Q: The target is bis(5'-adenosyl)-triphosphatase: MSLRFGQHLIKPSVIFFRSELSFALVNRKPVVPGHVLVCPLRPANRFRELRPEEVSDLFTTVQKVASVVESHFGGTSLTISIQDGPEAGQTVKHVHVHILPRRAGDFKRNDQIYEELQDHDKEGQDTPDKWRSEEDMEKEAAALRECF

The starting minibinder is: NRLRELAREFAEEYPEDVISLLADEGAADSEEEAAELARNDPEGFVDLLASYAEEQGGPSAIFYDPN

Co-folded model of the target and the binder:
Amino acid sequence: MSLRFGQHLIKPSVIFFRSELSFALVNRKPVVPGHVLVCPLRPANRFRELRPEEVSDLFTTVQKVASVVESHFGGTSLTISIQDGPEAGQTVKHVHVHILPRRAGDFKRNDQIYEELQDHDKEGQDTPDKWRSEEDMEKEAAALRECF
Amino acid sequence: NRLRELAREFAEEYPEDVISLLADEGAADSEEEAAELARNDPEGFVDLLASYAEEQGGPSAIFYDPN
Repeated sequence: MSLRFGQHLIKPSVIFFRSELSFALVNRKPVVPGHVLVCPLRPANRFRELRPEEVSDLFTTVQKVASVVESHFGGTSLTISIQDGPEAGQTVKHVHVHILPRRAGDFKRNDQIYEELQDHDKEGQDTPDKWRSEEDMEKEAAALRECF
Repeated sequence: NRLRELAREFAEEYPEDVISLLADEGAADSEEEAAELARNDPEGFVDLLASYAEEQGGPSAIFYDPN
């Protein structure tokens, strides 16, 4: 099992779904409740580096995970995005798809989520007052595993 | 210390991922050298990962773990 997200080592306890070529993990700094990540197992830096079977598996997994988190977190819409490259806001060198459950009124403007995503990755790695505890992450991953 | 305990956990349970990380980030000269270290000097392997994490700014920089 791959336990890397870019330069980070990942405990299996925060992974809640795995396909043949992809995995899903809970976020330590979610922008909205249910903000999760789906990644290919191979830590490719850029989206264009993915092989066709990896792209297919990734987006099949994204579709399945998105349905589960939308339902579990009471969302009615989804924002699904990739920040591919440094000018797009990529700070972790591993393709990752953000899935964010949305609701009416969650932000003043519907596109404000993209500003929040950019700010999400700019904060220092050692700013733990904004991070969820390992226990909260593990509880969320465990709950989500039961939805598959 | 906490950083070394985390490094030990990952090095012992997920050595292949640690080997790949250390080689990709240049903390080890190659995957082969990191693997040899893991086999022949497990404490040195743990120390290398811990030293790398410290250089990157502490345990949160490398480990997806709030502690």

A: Every structure and outcome here is computed, and none is measured.

Q: Are the binder edits Leu21Lys, Asp24Gly and Phe63His together harmful or helpful?

A: Harmful, the predictions suggest. In the parent, meaning the best design so far, Leu21 and Phe63 lie against target Leu9, and Asp24 forms a salt bridge with target Arg4. The variant has no reliable pose, plausibly because it gives up both hydrophobic cover and a charge pair.

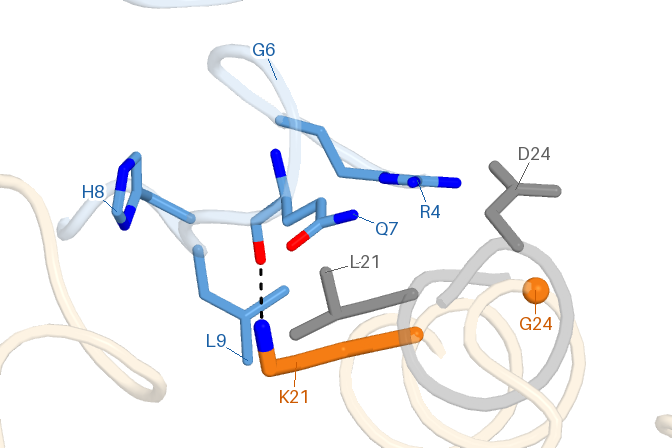
Leu21Lys and Asp24Gly near target Arg4, Gln7 and Leu9, with old side chains gray, new ones orange and target residues blue. Here and below, any dashes link polar atoms that lie close in one sampled model; the text goes by what most predictions agree on, which may be fewer bonds.

Q: Predict the consequence of Tyr64Glu and Asp65Tyr for target engagement.

A: Probably no change, so the parent stays. Binder position 64 loses its aromatic packing but gains a salt bridge to target Arg28. The new Tyr65 takes over contacts with target Ile10, Val14, Arg28 and Met137, which may compensate.

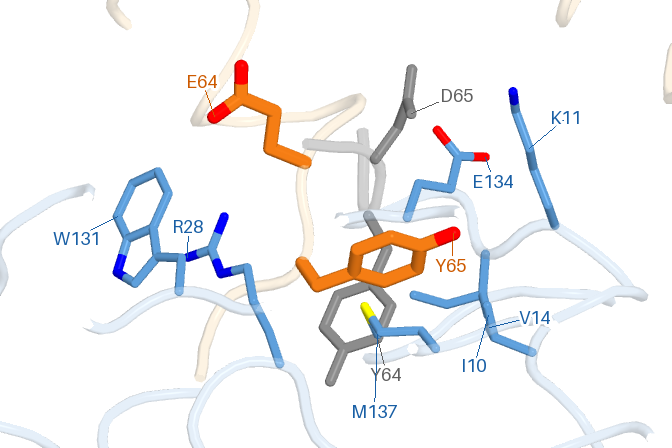
Tyr64Glu and Asp65Tyr near target Ile10, Val14, Arg28 and Met137.

Q: What do Glu9Arg and Leu21Val do to binding?

A: They weaken predicted binding, and no dependable pose emerges. Arginine could repel target Lys11, which pairs with the parent's Glu9, while valine may be too short to reach target Arg4, Gln7 and Leu9. Either edit could be responsible.

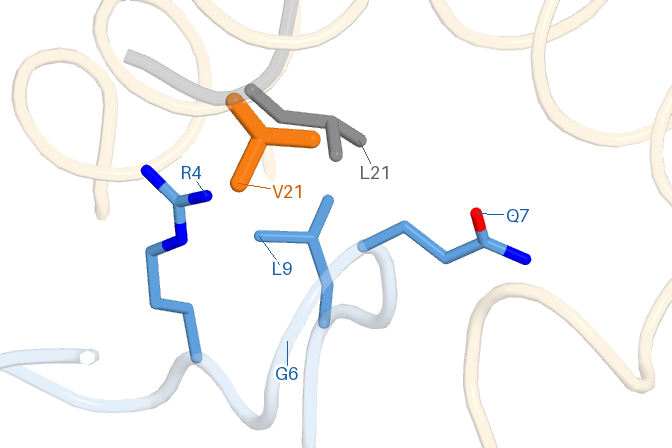
Leu21Val near target Arg4, Gln7 and Leu9.

Q: Classify the effect of Tyr14Lys and Asp17Tyr on affinity: enhancing, neutral or detrimental?

A: Detrimental, as modelled. The parent's Tyr14 rests on target Leu3 and Pro12, and its Asp17 hydrogen-bonds to the backbone of that leucine. The edits may disrupt this patch, though the variant's placement is too uncertain to show how.

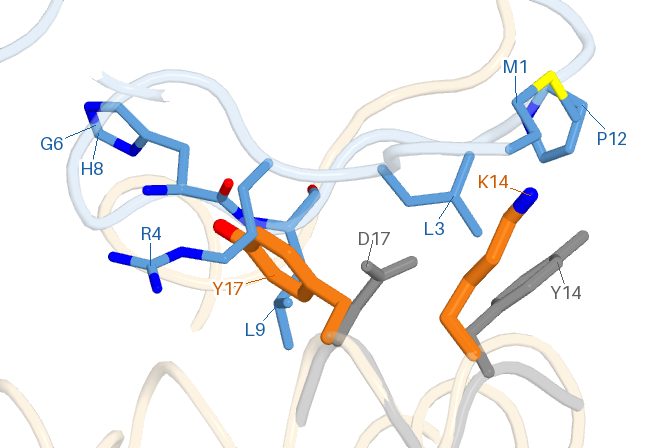
Asp17Tyr and Tyr14Lys laid onto the parent's pose, near target Leu3, Arg4 and Pro12.

Q: Claim: the variant with Ile62Val and Tyr64Glu binds about as well as the parent. True or false?

A: True in the predictions, so neither edit is kept. Binder Val62 preserves the backbone hydrogen bond and packing with target Leu9. The ring contacts at position 64 vanish, but the binder shifts, bringing its Asp65 onto target Ile10 and its Pro66 onto target His8, perhaps offsetting the loss.

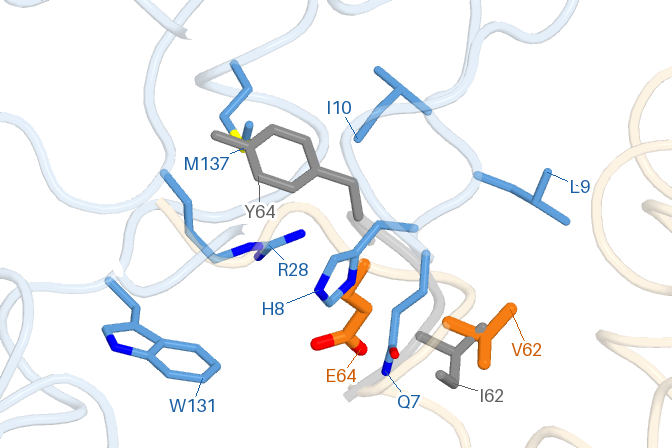
Tyr64Glu and Ile62Val near target His8, Leu9, Ile10 and Arg28.

Q: Are Glu9Tyr and Tyr64Trp harmful or helpful?

A: Helpful, by prediction, and this variant becomes the parent. Binder Trp64 keeps the hydrogen bonds to the backbone of target Leu9 and Val26, and newly reaches target Phe5, His8 and Leu37. Binder Tyr9 packs against target Lys11 in place of the salt bridge. The larger indole may fill a mostly hydrophobic pocket better, though its contribution is not isolated.

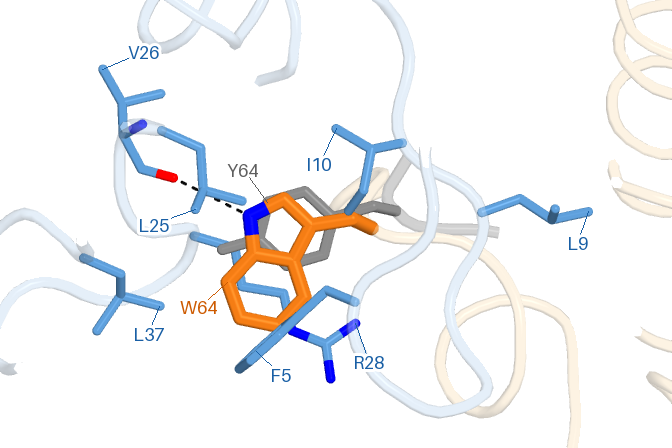
Tyr64Trp among target Phe5, Ile10, Leu25 and Leu37.

Q: Predict how Asp17Thr and Asp65Asn affect engagement.

A: Probably stronger engagement, and both carry forward. Binder Thr17 settles against target Ser2, Leu3 and Arg4, which the aspartate only grazes. Binder Asn65 gives up a salt bridge to target Lys11, but hydrogen-bonds to the backbone of target Arg132 and touches Met137. Removing a negative charge beside target Glu134 may also relieve repulsion.

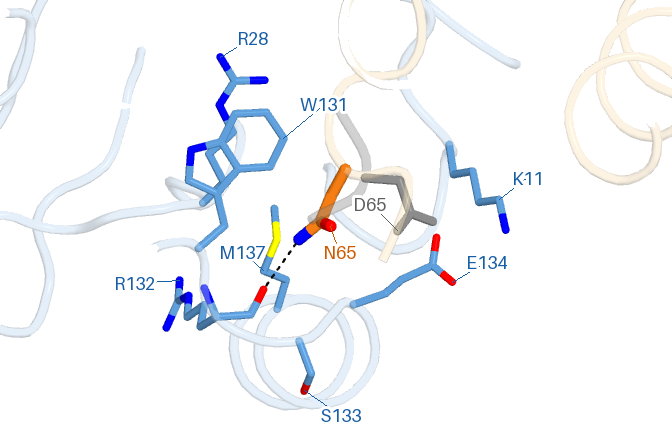
Asp65Asn near target Lys11, Arg132, Glu134 and Met137.

Q: What do Arg2Asp and Glu25Asn do to binding?

A: They are predicted to weaken it. Binder Arg2 forms a salt bridge with target Glu134, whereas Asp2 finds no lasting partner. Binder position 25 only skims the target either way, so the lost charge pair is the likelier cause.

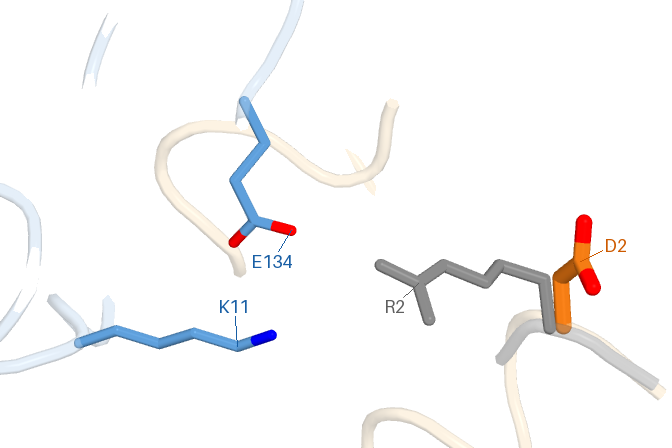
Arg2Asp near target Lys11 and Glu134.

Q: Classify Thr17Asp with Trp64Tyr: enhancing, neutral or detrimental?

A: Neutral for computed affinity, so the parent stands. Binder Asp17 retains packing only with target Leu3. Binder Tyr64 occupies much the same pocket as tryptophan, trading target Leu37 for Met137 and adding a hydrogen bond to the backbone of target Arg28. Either ring seems to suit the site.

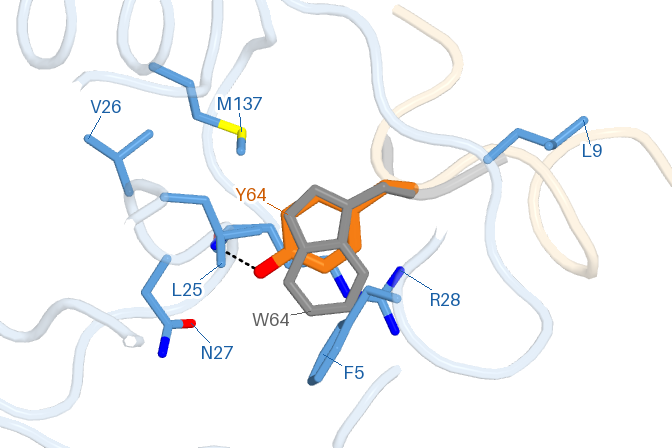
Trp64Tyr among target Phe5, Leu25, Arg28 and Met137.

Q: Claim: Thr17Gln with Pro66Met leaves binding about equal to the parent's. True or false?

A: False; predicted binding is far worse. Binder Gln17 reaches the backbone of target Leu3 and Ile10, and Met66 still touches target Trp131. But the binder shifts, breaking the links from its Arg2 to target Glu134 and its Ala61 to target Gln7. The longer glutamine may displace it, or losing proline may loosen its tail.

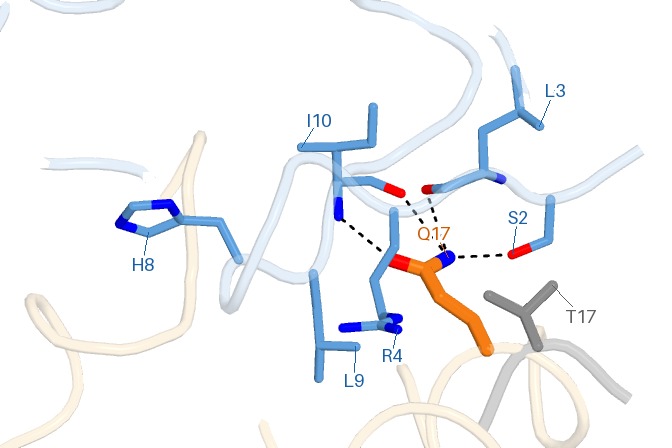
Thr17Gln near target Leu3, Arg4, Leu9 and Ile10.

Q: Are Tyr14His and Ile62Phe harmful or helpful?

A: Harmful, as computed. Binder His14 loses tyrosine's contact with target Pro12. Binder Phe62 lies against target His8 and Leu9, but the pose moves and Trp64 loses its backbone hydrogen bond to target Leu9. Extra bulk at position 62 may pry that pairing apart.

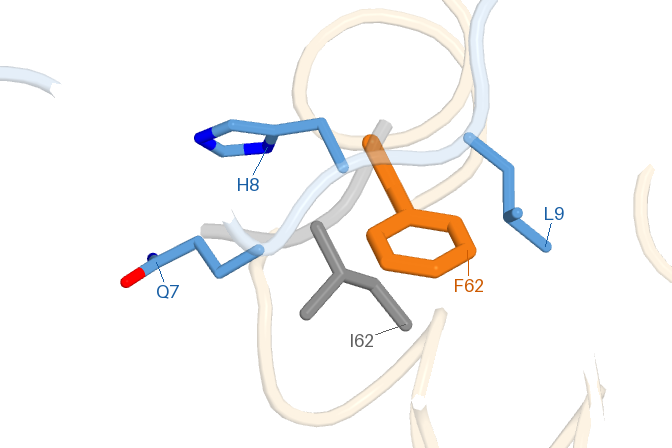
Ile62Phe near target Gln7, His8 and Leu9.

Q: Predict the consequence of Tyr9Glu and Trp64Phe for engagement.

A: Probably far weaker engagement. Binder Glu9 makes no lasting contact, and in a shifted pose Phe64 leaves the pocket for target Glu134. The neighbouring binder residues Asn65 and Pro66 lose contacts too. Phenylalanine lacks the side-chain hydrogen-bond donor of tyrosine and tryptophan, which might matter, but the two edits cannot be separated.

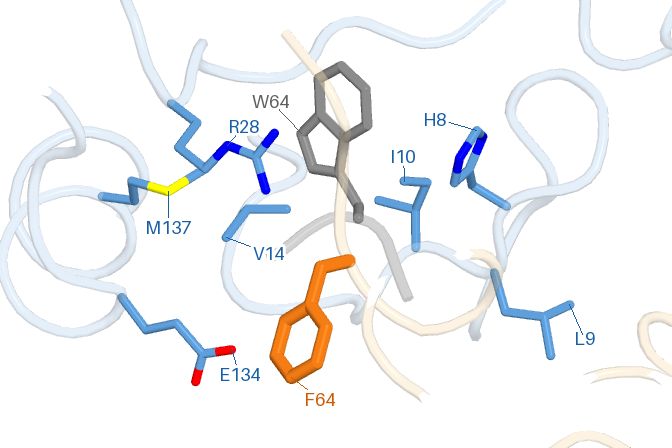
Trp64Phe near target Ile10, Arg28 and Glu134.

Q: What do Trp64Tyr and Asn67Glu do to binding?

A: They strengthen modelled binding, giving a new parent. Binder Tyr64 stays in the pocket and hydrogen-bonds to the backbone of target Val26 and Arg28. Binder position 67 exchanges a hydrogen bond with target Pro128 for ones with Lys11 and Glu134, despite the latter's like charge. Since Trp64Tyr also appears in a neutral variant, Glu67 may contribute, though that variant changes position 17 too.

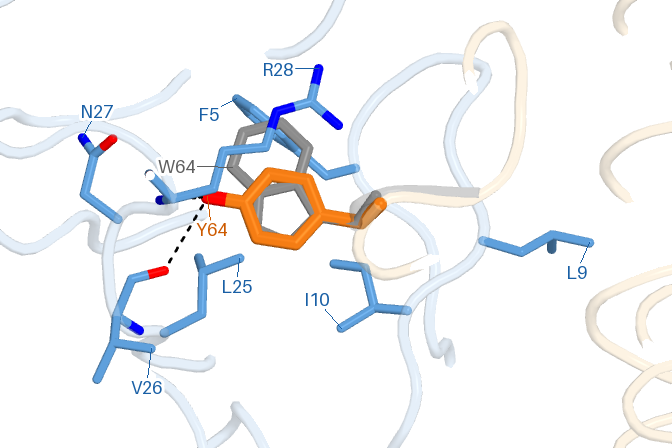
Trp64Tyr among target Phe5, Leu25, Val26 and Arg28.

Q: Classify Glu25Tyr with Pro59Ala: enhancing, neutral or detrimental?

A: Enhancing, in the predictions, and both are kept. On the binder's second helix, Glu25 hardly reaches the target, while Tyr25 lies over target Gly6 and Gln7 and hydrogen-bonds to the latter's backbone. A flat ring may suit the exposed backbone around glycine. Binder position 59 makes no persistent contact, although alanine could alter the loop's flexibility.

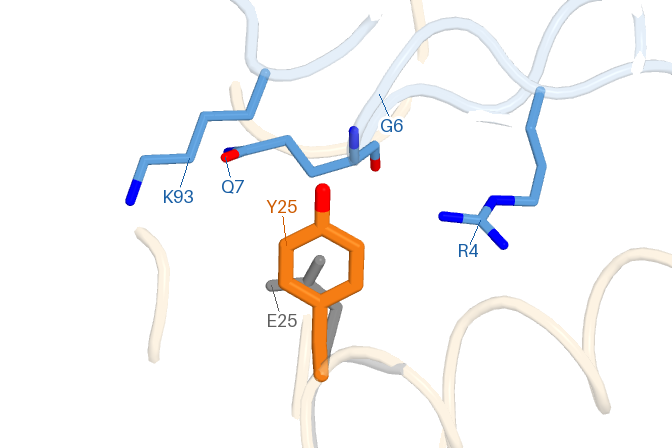
Glu25Tyr near target Arg4, Gly6 and Gln7.

Q: Claim: a variant with Glu13Asp, Tyr14Glu and Tyr64Trp binds about as well as the parent. True or false?

A: False; it is expected to bind better and becomes the parent. Binder Asp13 hydrogen-bonds to target Ser2, where glutamate has no stable contact. Binder Glu14 keeps only target Met1, Trp64 regains target Leu37, and Val18 now meets target Leu9. Both the new polar anchor and the fuller pocket could contribute.

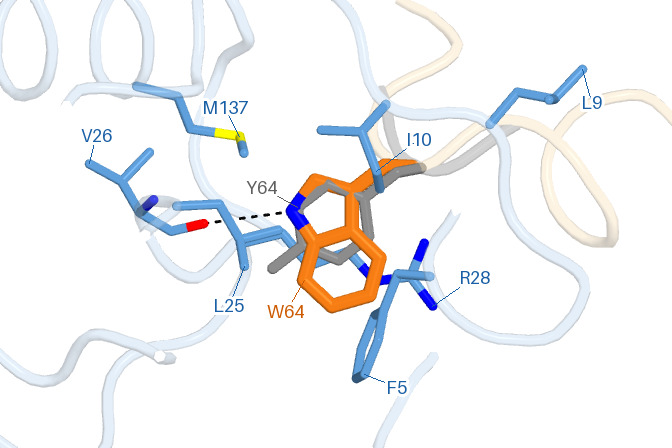
Tyr64Trp among target Phe5, Ile10, Leu25 and Val26.

Q: Are Leu6Asn, Leu21His and Ser60Asp harmful or helpful?

A: Very harmful to predicted binding. Binder His21 hydrogen-bonds to the backbone of target Gln7 but loses leucine's contact with target Arg4. Binder Val18 leaves target Leu9, and Pro66 leaves target Trp131. The binder's position 6 stays peripheral and its Asp60 retains serine's packing, so a polar ring in the hydrophobic cluster at 21 is a reasonable suspect.

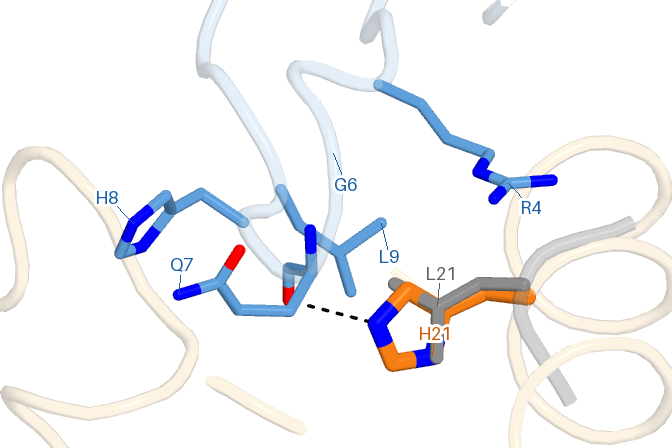
Leu21His near target Arg4, Gln7 and Leu9.

Q: Predict how Phe10Trp and Tyr25Phe affect engagement.

A: Probably much weaker engagement. Both new rings touch the same target residues as before, yet binder Asp13 loses its hydrogen bonds to target Ser2, and Glu14 loses target Met1. The bulkier Trp10 may disturb these neighbours, but the contacts do not fully explain so large a drop.

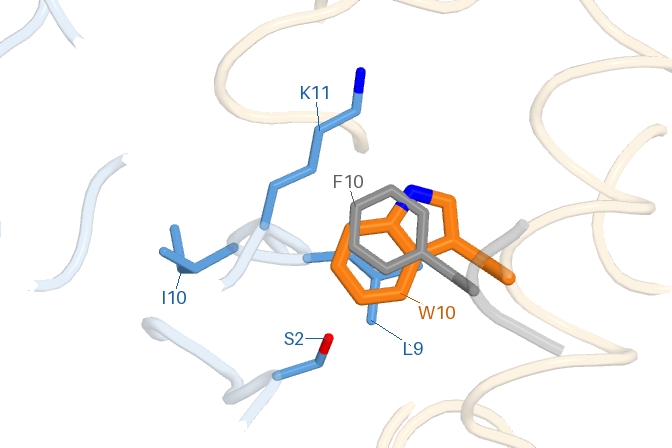
Phe10Trp near target Ser2, Leu9, Ile10 and Lys11.

Q: Which design is best overall?

A: The variant that adds Glu13Asp, Tyr14Glu and Tyr64Trp, and inherits Glu9Tyr, Asp17Thr, Glu25Tyr, Pro59Ala, Asp65Asn and Asn67Glu. It is predicted to bind far better than the start, with a confidently modelled interface.

Its sequence is: NRLRELARYFAEDEPETVISLLADYGAADSEEEAAELARNDPEGFVDLLASYAEEQGGASAIFWNPE

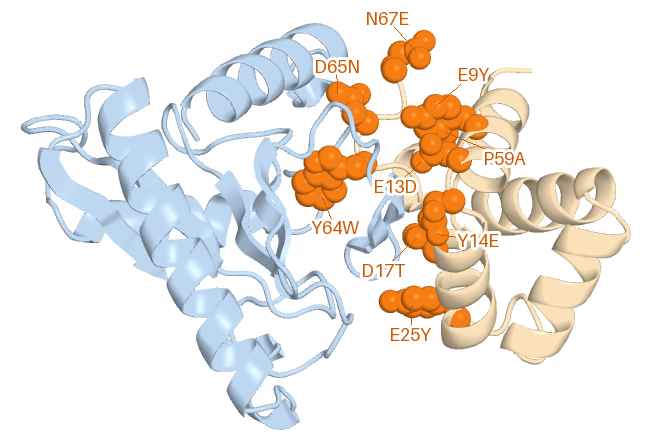
The final complex, with the target pale blue, the binder pale orange and side chains that differ from the start as orange spheres.

Q: What does this target want from a binder?

A: The predictions favor hydrophobic cover around target Leu9, supplied by binder Phe10, Val18, Leu21, Leu49, Ile62 and Phe63, with backbone hydrogen bonds from positions 62 and 64. They favor tryptophan or tyrosine at binder position 64, in the pocket lined by target Phe5, His8, Ile10, Leu25 and Arg28.

Around that core, the favored binder has short polar side chains at 13 and 17 for target Ser2 through Arg4, Ser20 and Asp24 for target Arg4, and Tyr25 over target Gly6 and Gln7. Its tail places a neutral Asn65 beside target Glu134 and Pro66 against target Trp131.

The disfavored variants carry polar or smaller residues at binder position 21, extra bulk at 10, 17 or 62, aspartate at 2, phenylalanine at 64 or methionine at 66. Each of those edits comes with others, so each warning is an inference.